# A helical minibinder on the surface of ABLE

The starting design was an 89-residue minibinder that laid two helices against ABLE, a de novo designed protein. None of these binders was made or assayed, so all structures and binding effects are predictions.

Target sequence: SVKSEYAEAAAVGQEAVAVFNTMKAAFQNGDKEAVAQYLARLASLYTRHEELLNRILEKARREGNKEAVTLMNEFTATFQTGKSIFNAMVAAFKNGDDDSFESYLQALEKVTAKGETLADQIAKAL

Starting binder sequence: MEKEEEIKKLIEELMERMEELNEKHFKKIDELIEDRDEKYDKAIKSGSGGSKEEAKEIEKEFDERLDKLLDEFDEEYKELVEEKEKLKE

Co-folded model of the target and the binder:
């Protein structure tokens, strides 16, 4: 069911938030090896999350659930903003540009907060 | 040309526009960061800077501009997402 797939997407999202917070702590401690490992893990979680979102959107469309499709489209747009910032953050890390990395991290936190709000709304519409 | 091939071509064009939008957004974030860095540099070199109040104003402006920029990004991506959704109807 779409609710079952949504529960899996929510779990992936929660893991991504936990990994992100751990990566932030590693960056603040100057542990670049840990940051690199967590960035790779986040990239994998982003890919998995996107796959789940596409499947949930497909089912919502087939069920004719226009409210869920609208909210999922808004979430997808916010998700793309997050991917763009994440890619910039990875590039800053590879260049050793800590100031840019921290600024992208701040931007990603704002995007994540918006995503959590949309996720709550989507759960109610499903 | 078959309908399936036409739709595939349109989706590829949307993906190209998405990549162009990603590059645009990346540059805008970099410009915002550079503007903030320049303000800190000017504050230090002028001999007036380095106060906590001046730093707070620089960060407040950066935060406000970043919020507006992220909202603009979402709206631009939303337009492309909605176009892609219409192709799948």
């Amino acid at each position: 069911s779409v609710k079952s797939e949504y529960a899996e997407a929510a779990a992936v999202g929660q893991e991504a938030v936990a990994v992100f917070n751990t990566m932030k702590a590693a960056f603040q401690n100057g542990d670049k090896e840990a940051v690199a490992q967590y960035l790779a893990r986040l990239a994998s979680l982003y890919t998995r999350h996107e796959e789940l979102l596409n499947r949930i959107l497909e089912k919502a469309r087939r069920e004719g659930n226009k409210e869920a499709v609208t909210l999922m489209n808004e979430f997808t747009a916010t998700f793309q903003t997050g991917k763009s910032i994440f890619n910039a953050m990875v590039a800053a890390f590879k260049n050793g540009d800590d100031d840019s990395f921290e600024s992208y991290l701040q931007a990603l936190e704002k995007v994540t907060a918006k995503g959590e709000t949309l996720a709550d709304q989507i759960a109610k519409a499903l | 040309m078959e309908k399936e091939e036409e739709i595939k071509k349109l989706i590829e064009e949307l993906m190209e526009r998405m990549e162009e939008l990603n590059e645009k957004h990346f540059k805008k974030i970099d410009e915002l960061i550079e503007d903030r860095d320049e303000k800190y540099d000017k504050a230090i070199k002028s001999g007036s800077g380095g106060s906590k109040e001046e730093a707070k104003e620089i960060e407040k402006e950066f935060d406000e501009r970043l919020d507006k920029l992220l909202d603009e990004f979402d709206e631009e991506y939303k337009e492309l997402v909605e176009e892609k959704e219409k192709l799948k109807e």

On binder helix 1, M18 met target Q80, F26 covered target A88, and I29, D30 and I33 gathered around target Y104. Helix 2 ran from target K110, which paired with binder D63 and D67, past target T81 and A77, to target R61 near the binder's C-terminus.

Each trial mutated the running best, initially this design. Mutations always refer to the binder.

## The center and flanks of the interface

Trial 1 made F73N, and predicted binding was much weaker. Binder F73, midway along helix 2, had rested against target T81, and the mutant could not be placed reliably. A small polar amide probably made a poor substitute for a ring that covered the threonine's methyl group.

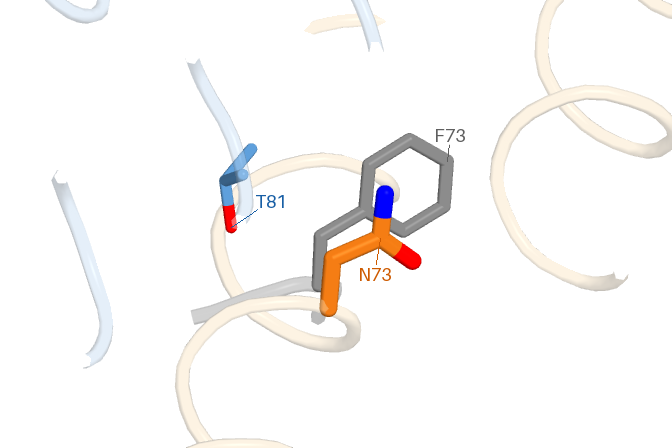
F73N beside target T81, with the old side chain gray, the new one orange and target residues blue. In every panel, a dashed line is a polar contact in that particular model; some don't hold up in repeat predictions, and the text doesn't count them.

D30T/F62M, in trial 2, was predicted to be very harmful. Binder D30 had hydrogen-bonded to target Y104, while F62 on helix 2 only grazed target S103 and Q106. No dependable complex emerged, leaving it unclear whether the altered hydrogen-bond partner or the lost ring mattered more.

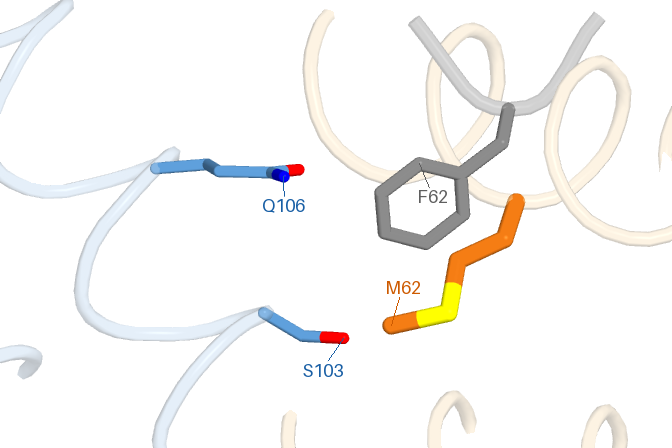
F62M with target S103 and Q106.

Trial 3 combined D74H/V81Y/K88D and greatly weakened predicted binding. Binder D74 had hydrogen-bonded to target T78 and T81 and formed a salt bridge with target K114. Binder V81 had touched target N73 and T76, and binder K88 lay against the like-charged target R61. The new arrangement was uncertain, but a mostly neutral histidine would struggle to replace that carboxylate, and tyrosine might have crowded the valine's site.

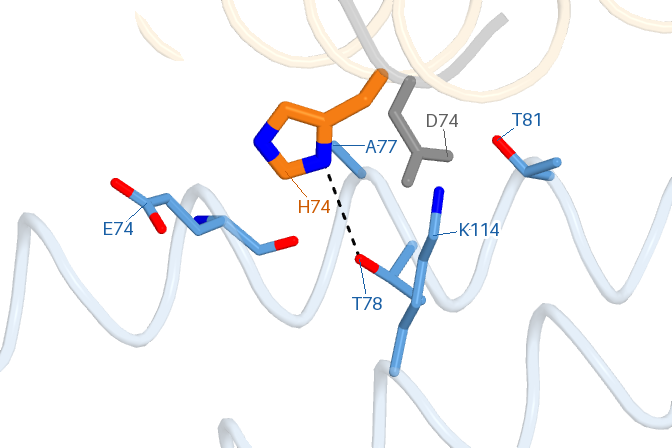
D74H among target E74, A77, T78, T81 and K114.

Predicted binding was weaker with N22Y/I33T/F62S in trial 4, and the binder's placement became doubtful. Binder I33 had nestled against target S100, S103 and Y104, whereas binder N22 merely brushed target S84 and binder F62 was peripheral. Trading two hydrophobic side chains for small alcohols plausibly reduced burial, though no mutation was isolated.

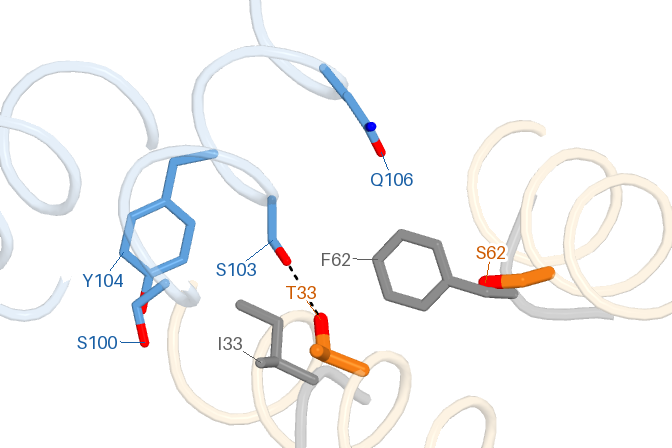
I33T and F62S near target S100, S103, Y104 and Q106.

## Helix 2 from target K110 to N73

In trial 5, Y77S alone was predicted to be very harmful. Binder Y77 had spread across target A77, Q80 and T81, and the serine variant found no convincing position. Serine retains a hydroxyl but has neither the reach nor the ring, suggesting that this patch needed broad coverage.

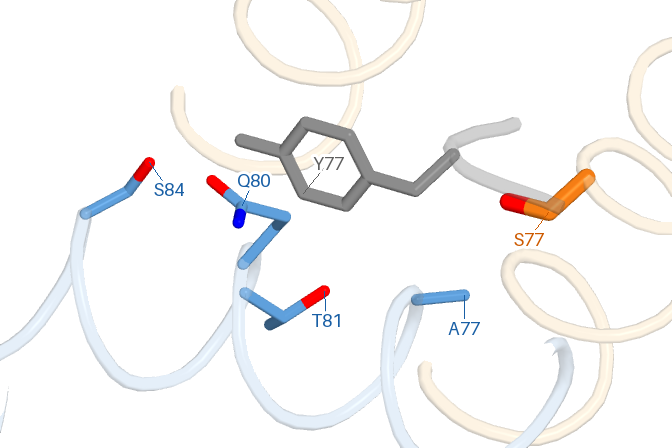
Y77S facing target A77, Q80, T81 and S84.

Trial 6, D67N/L70I, also gave far weaker predicted binding, without a trustworthy structure. Binder D67 had formed a salt bridge with target K110, and binder L70 had fitted among target I85, A107, K110 and V111. Both swaps look conservative, but asparagine removes the charge and isoleucine moves the branch next to the backbone. Either could have spoiled the fit.

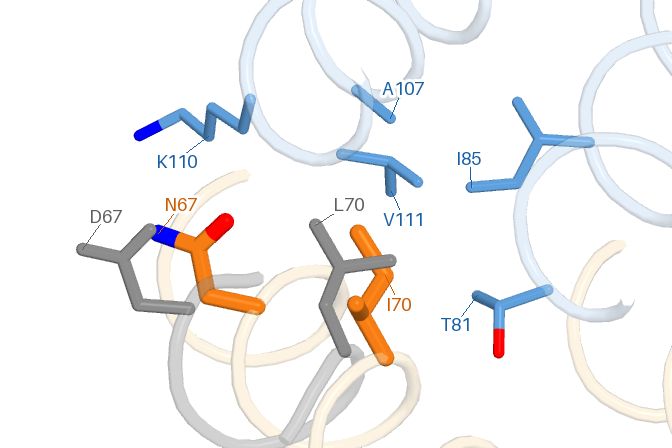
L70I and D67N with target T81, I85, A107, K110 and V111.

With D67M/V81T in trial 7, predicted binding fell sharply. Methionine could not maintain the salt bridge to target K110, and threonine added polarity where binder V81 had met target N73 and T76. The model left the complex unresolved. Losing binder D67 had again accompanied a large setback, although never as the sole change.

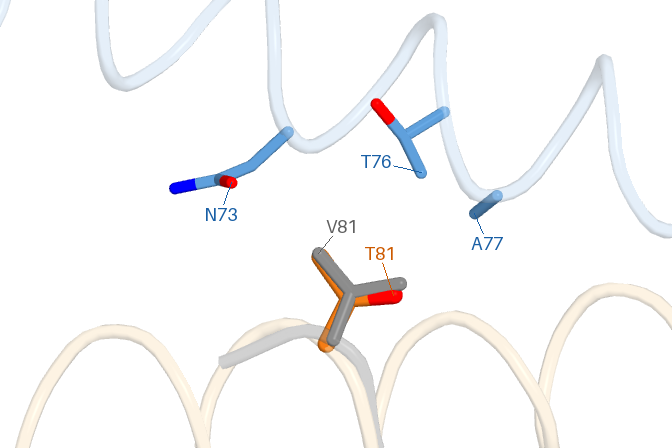
V81T beside target N73, T76 and A77.

## The patch around target A88

Trial 8 introduced H25F/F26T, which was predicted to be harmful. On helix 1, binder H25 had skimmed target S84 while binder F26 covered target A88. The mutant's orientation was unreliable, but moving the phenyl ring back by one residue would point it elsewhere around the helix, possibly uncovering the alanine.

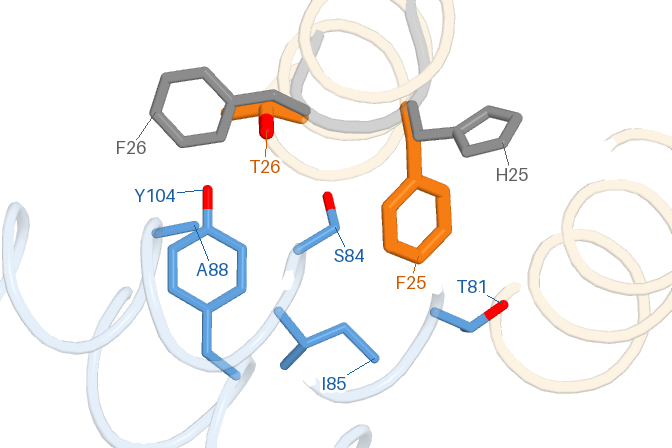
F26T and H25F near target T81, S84, I85, A88 and Y104.

F26L/D63W/K88Y weakened predicted binding in trial 9. It reduced the side chain over target A88, removed binder D63's salt bridge to target K110 and substituted a ring for the lysine by target R61. With scattered changes and no credible placement, the cause remained open. The starting design was still the running best.

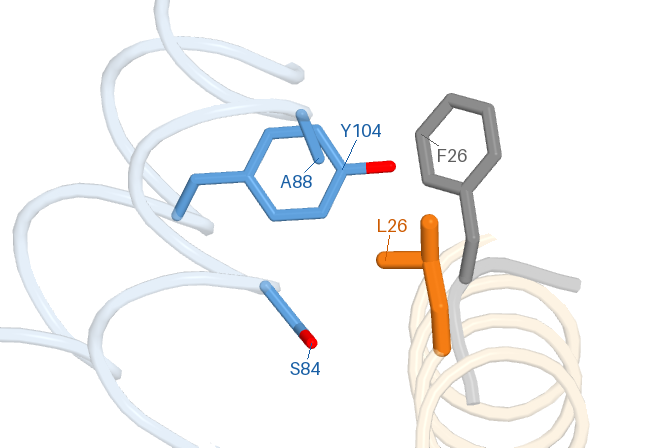
F26L with target S84, A88 and Y104.

## The surfaces near target N73 and Y104

Trial 10 made K78L, and predicted binding was stronger. Binder K78, on helix 2, had made only glancing contact with target E74 and A77. Leucine settled against both and against target N73, while binder D71 gained a salt bridge to target K114. Despite the nearby glutamate, a compact nonpolar group apparently suited this surface better than a flexible positive one. K78L was carried forward.

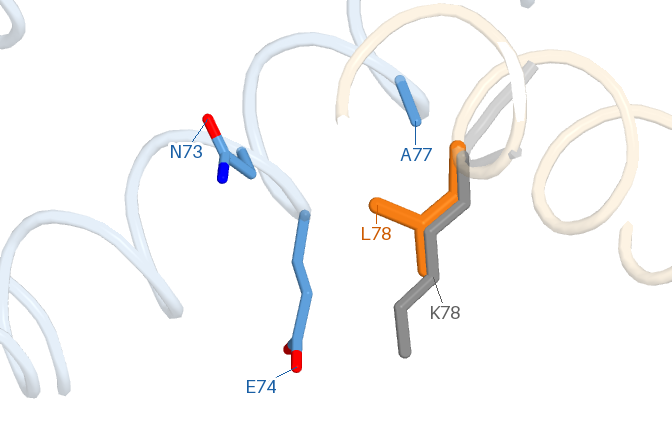
K78L against target N73, E74 and A77.

D30E/F62L/E85D was predicted to be very harmful in trial 11, and yielded no reliable complex. It lengthened the acid bonded to target Y104, again removed the binder's F62 ring, and shortened binder E85, which had paired with target R61 and touched target V69. Charge was preserved, so altered reach or packing was the likelier explanation.

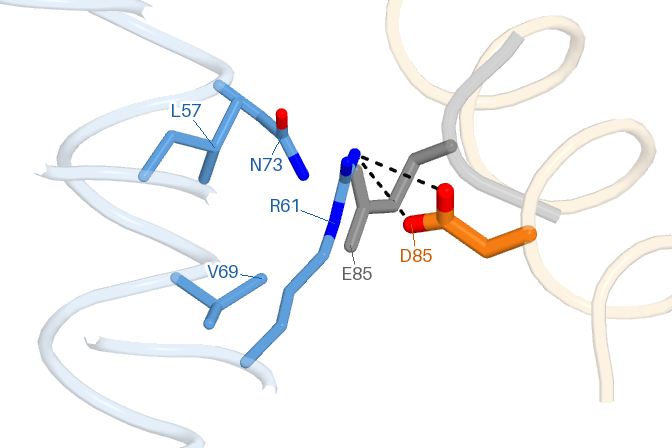
E85D near target L57, R61, V69 and N73.

In trial 12, N22S/I29L was predicted to be helpful and joined the running best. Binder S22 still only brushed target S84, and binder L29 leaned on target Y104 as isoleucine had. Binder R36 gained a hydrogen bond to target Q106. Such similar contacts explain little; leucine's greater preference for helices may have contributed, but neither mutation was tried alone.

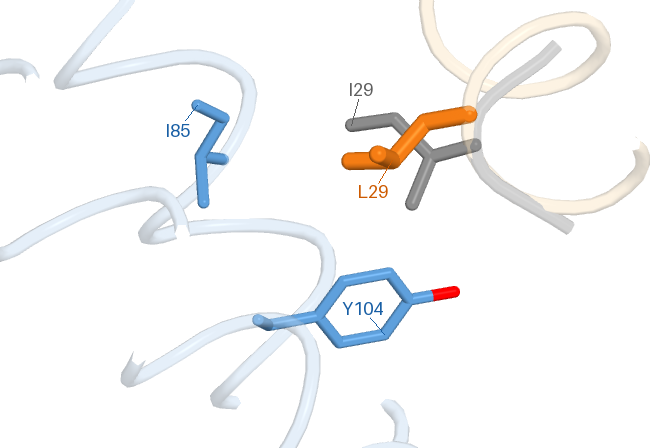
I29L beside target I85 and Y104.

## The outer edges

Y40R, in trial 13, was predicted to be harmless but no improvement, and was not kept. Neither residue at this helix 1 position made lasting contact with the target. Binder R36 lost its bond to target Q106, which suggests that bond contributed little.

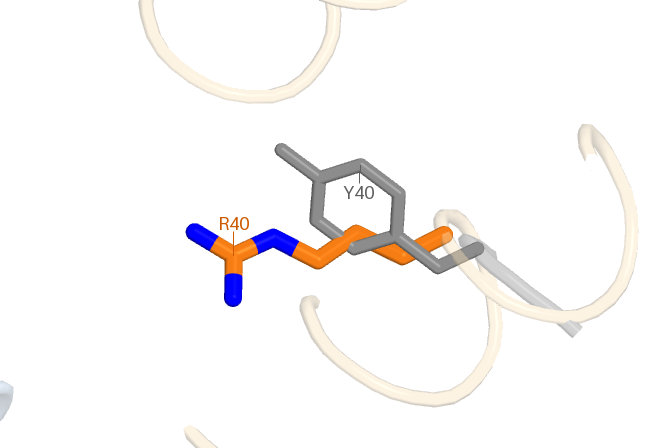
Y40R, with no target residue close enough to be drawn.

Trial 14 paired E59K/V81S and gave weaker predicted binding. Binder E59 had hardly reached target Q106; lysine contacted target D99 and hydrogen-bonded to target S103. Binder S81 exchanged valine's packing for a hydrogen bond to target N73.

The binder also shifted. Its H25 bonded to target S84 and its R36 to target D97 and S100, but its F26, L29 and I33 lost their packing with target A88, Y104 and S103, respectively. The new polar interactions apparently failed to repay the lost burial.

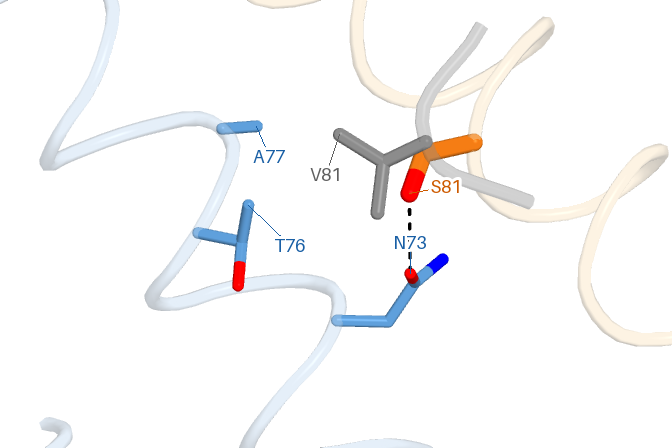
V81S with target N73, T76 and A77.

## The aromatic and aliphatic contacts

F26Y/F73Y was predicted to be harmful in trial 15. In the running best, binder F26 reached both target A88 and Y104, but tyrosine kept only A88. Binder Y73 stayed against target T81, and binder R36 lost its bond to target Q106. Neither added hydroxyl gained a hydrogen bond to the target, so partly burying one may have been costly.

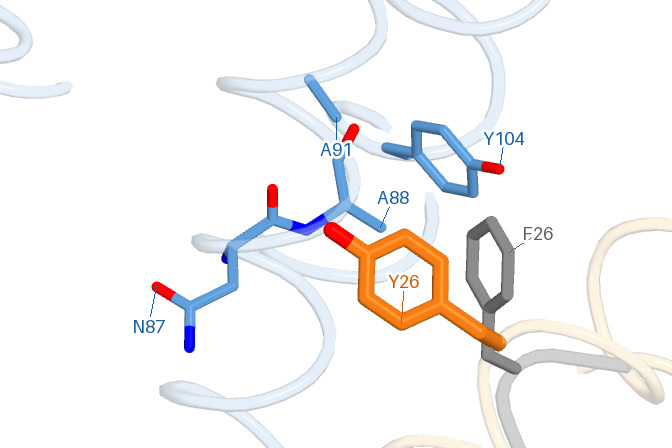
F26Y among target N87, A88, A91 and Y104.

Predicted binding was far weaker after L29R/L78F in trial 16, and the binder had no well-defined placement. Arginine brought charge to the site against target Y104, while phenylalanine added rigid bulk where binder L78 had fitted against target N73, E74 and A77. Burying charge or crowding the surface could each explain the result.

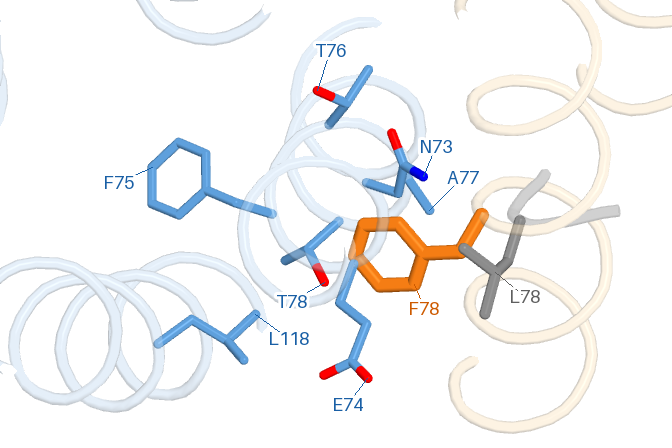
L78F laid onto the earlier design's pose, near target residues including N73, E74, A77 and T78.

Trial 17 tried F26S/L78S, with a large loss of predicted binding. Binder S26 made only faint contact with target S84, A88 and Y104, and binder S78 scarcely reached target A77. Close packing had vanished on both helices, consistent with serine being too small to cover these surfaces.

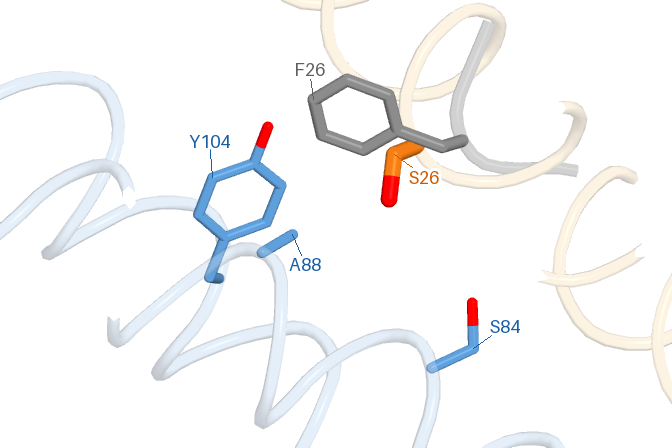
F26S facing target S84, A88 and Y104.

For Y77L/E82S in trial 18, predicted binding was weaker. Binder L77 retained the tyrosine's partners, target A77, Q80 and T81, and binder position 82 remained marginal to target N73. Contact with target A77 passed from binder L78 to V81. The contacts offered no clear cause, though leucine may have covered the same patch less completely.

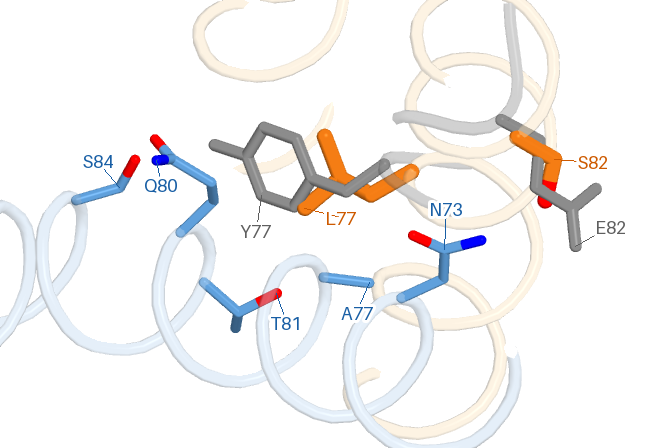
Y77L and E82S with target N73, A77, Q80, T81 and S84.

Trial 19 brought D30G/V81L/K88L, which was predicted to be helpful and was kept. Binder G30 gave up the hydrogen bond to target Y104, so that bond was dispensable in this combination. Binder L81 kept target N73 and T76 and added target A77, which binder L78 released. Binder L88 stayed against target R61 without lysine's positive charge.

Elsewhere, binder I33 gained contact with target S100, and target Q106 exchanged its bond with binder R36 for a bond with binder D63 and packing with binder L66. Fuller coverage and reduced repulsion are plausible reasons, but the credit cannot be divided.

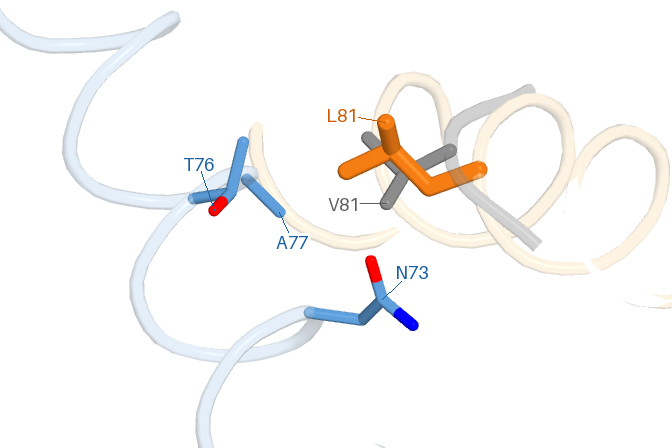
V81L against target N73, T76 and A77.

## What ABLE wants from a binder

The best design overall carried N22S/I29L/D30G/K78L/V81L/K88L. Its predicted binding was much stronger than the starting design's, and its interface was modelled with confidence.

Final binder sequence: MEKEEEIKKLIEELMERMEELSEKHFKKLGELIEDRDEKYDKAIKSGSGGSKEEAKEIEKEFDERLDKLLDEFDEEYLELLEEKEKLLE

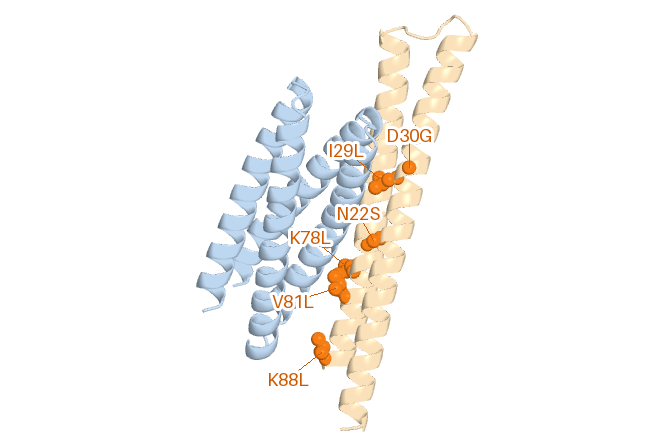
The final complex, with the target pale blue, the binder pale orange and side chains that differ from the start as orange spheres.

The predictions favored a continuous, largely hydrophobic face. Single mutations gave the clearest evidence: keep large side chains at binder F73 and Y77, here rings covering the region around target T81, and prefer leucine to lysine at binder 78.

Combined mutations and the final contacts gave softer support for binder F26 over target A88, binder L29 and I33 around target Y104, binder L70 between target I85 and V111, and leucines at binder 81 and 88. Binder F62 also seemed worth retaining, although its target contacts did not explain why.

Alongside that face, the models favored acids opposite the target's positive charges: binder D63 and D67 for target K110, binder D71 and D74 for target K114, and binder E85 for target R61. Binder D74 also hydrogen-bonded to target T78 and T81.

The predictions argued against shrinking the central hydrophobic residues to small polar ones and, more tentatively, against removing those acids, adding bulk at binder 78, or accepting new hydrogen bonds at the expense of close packing.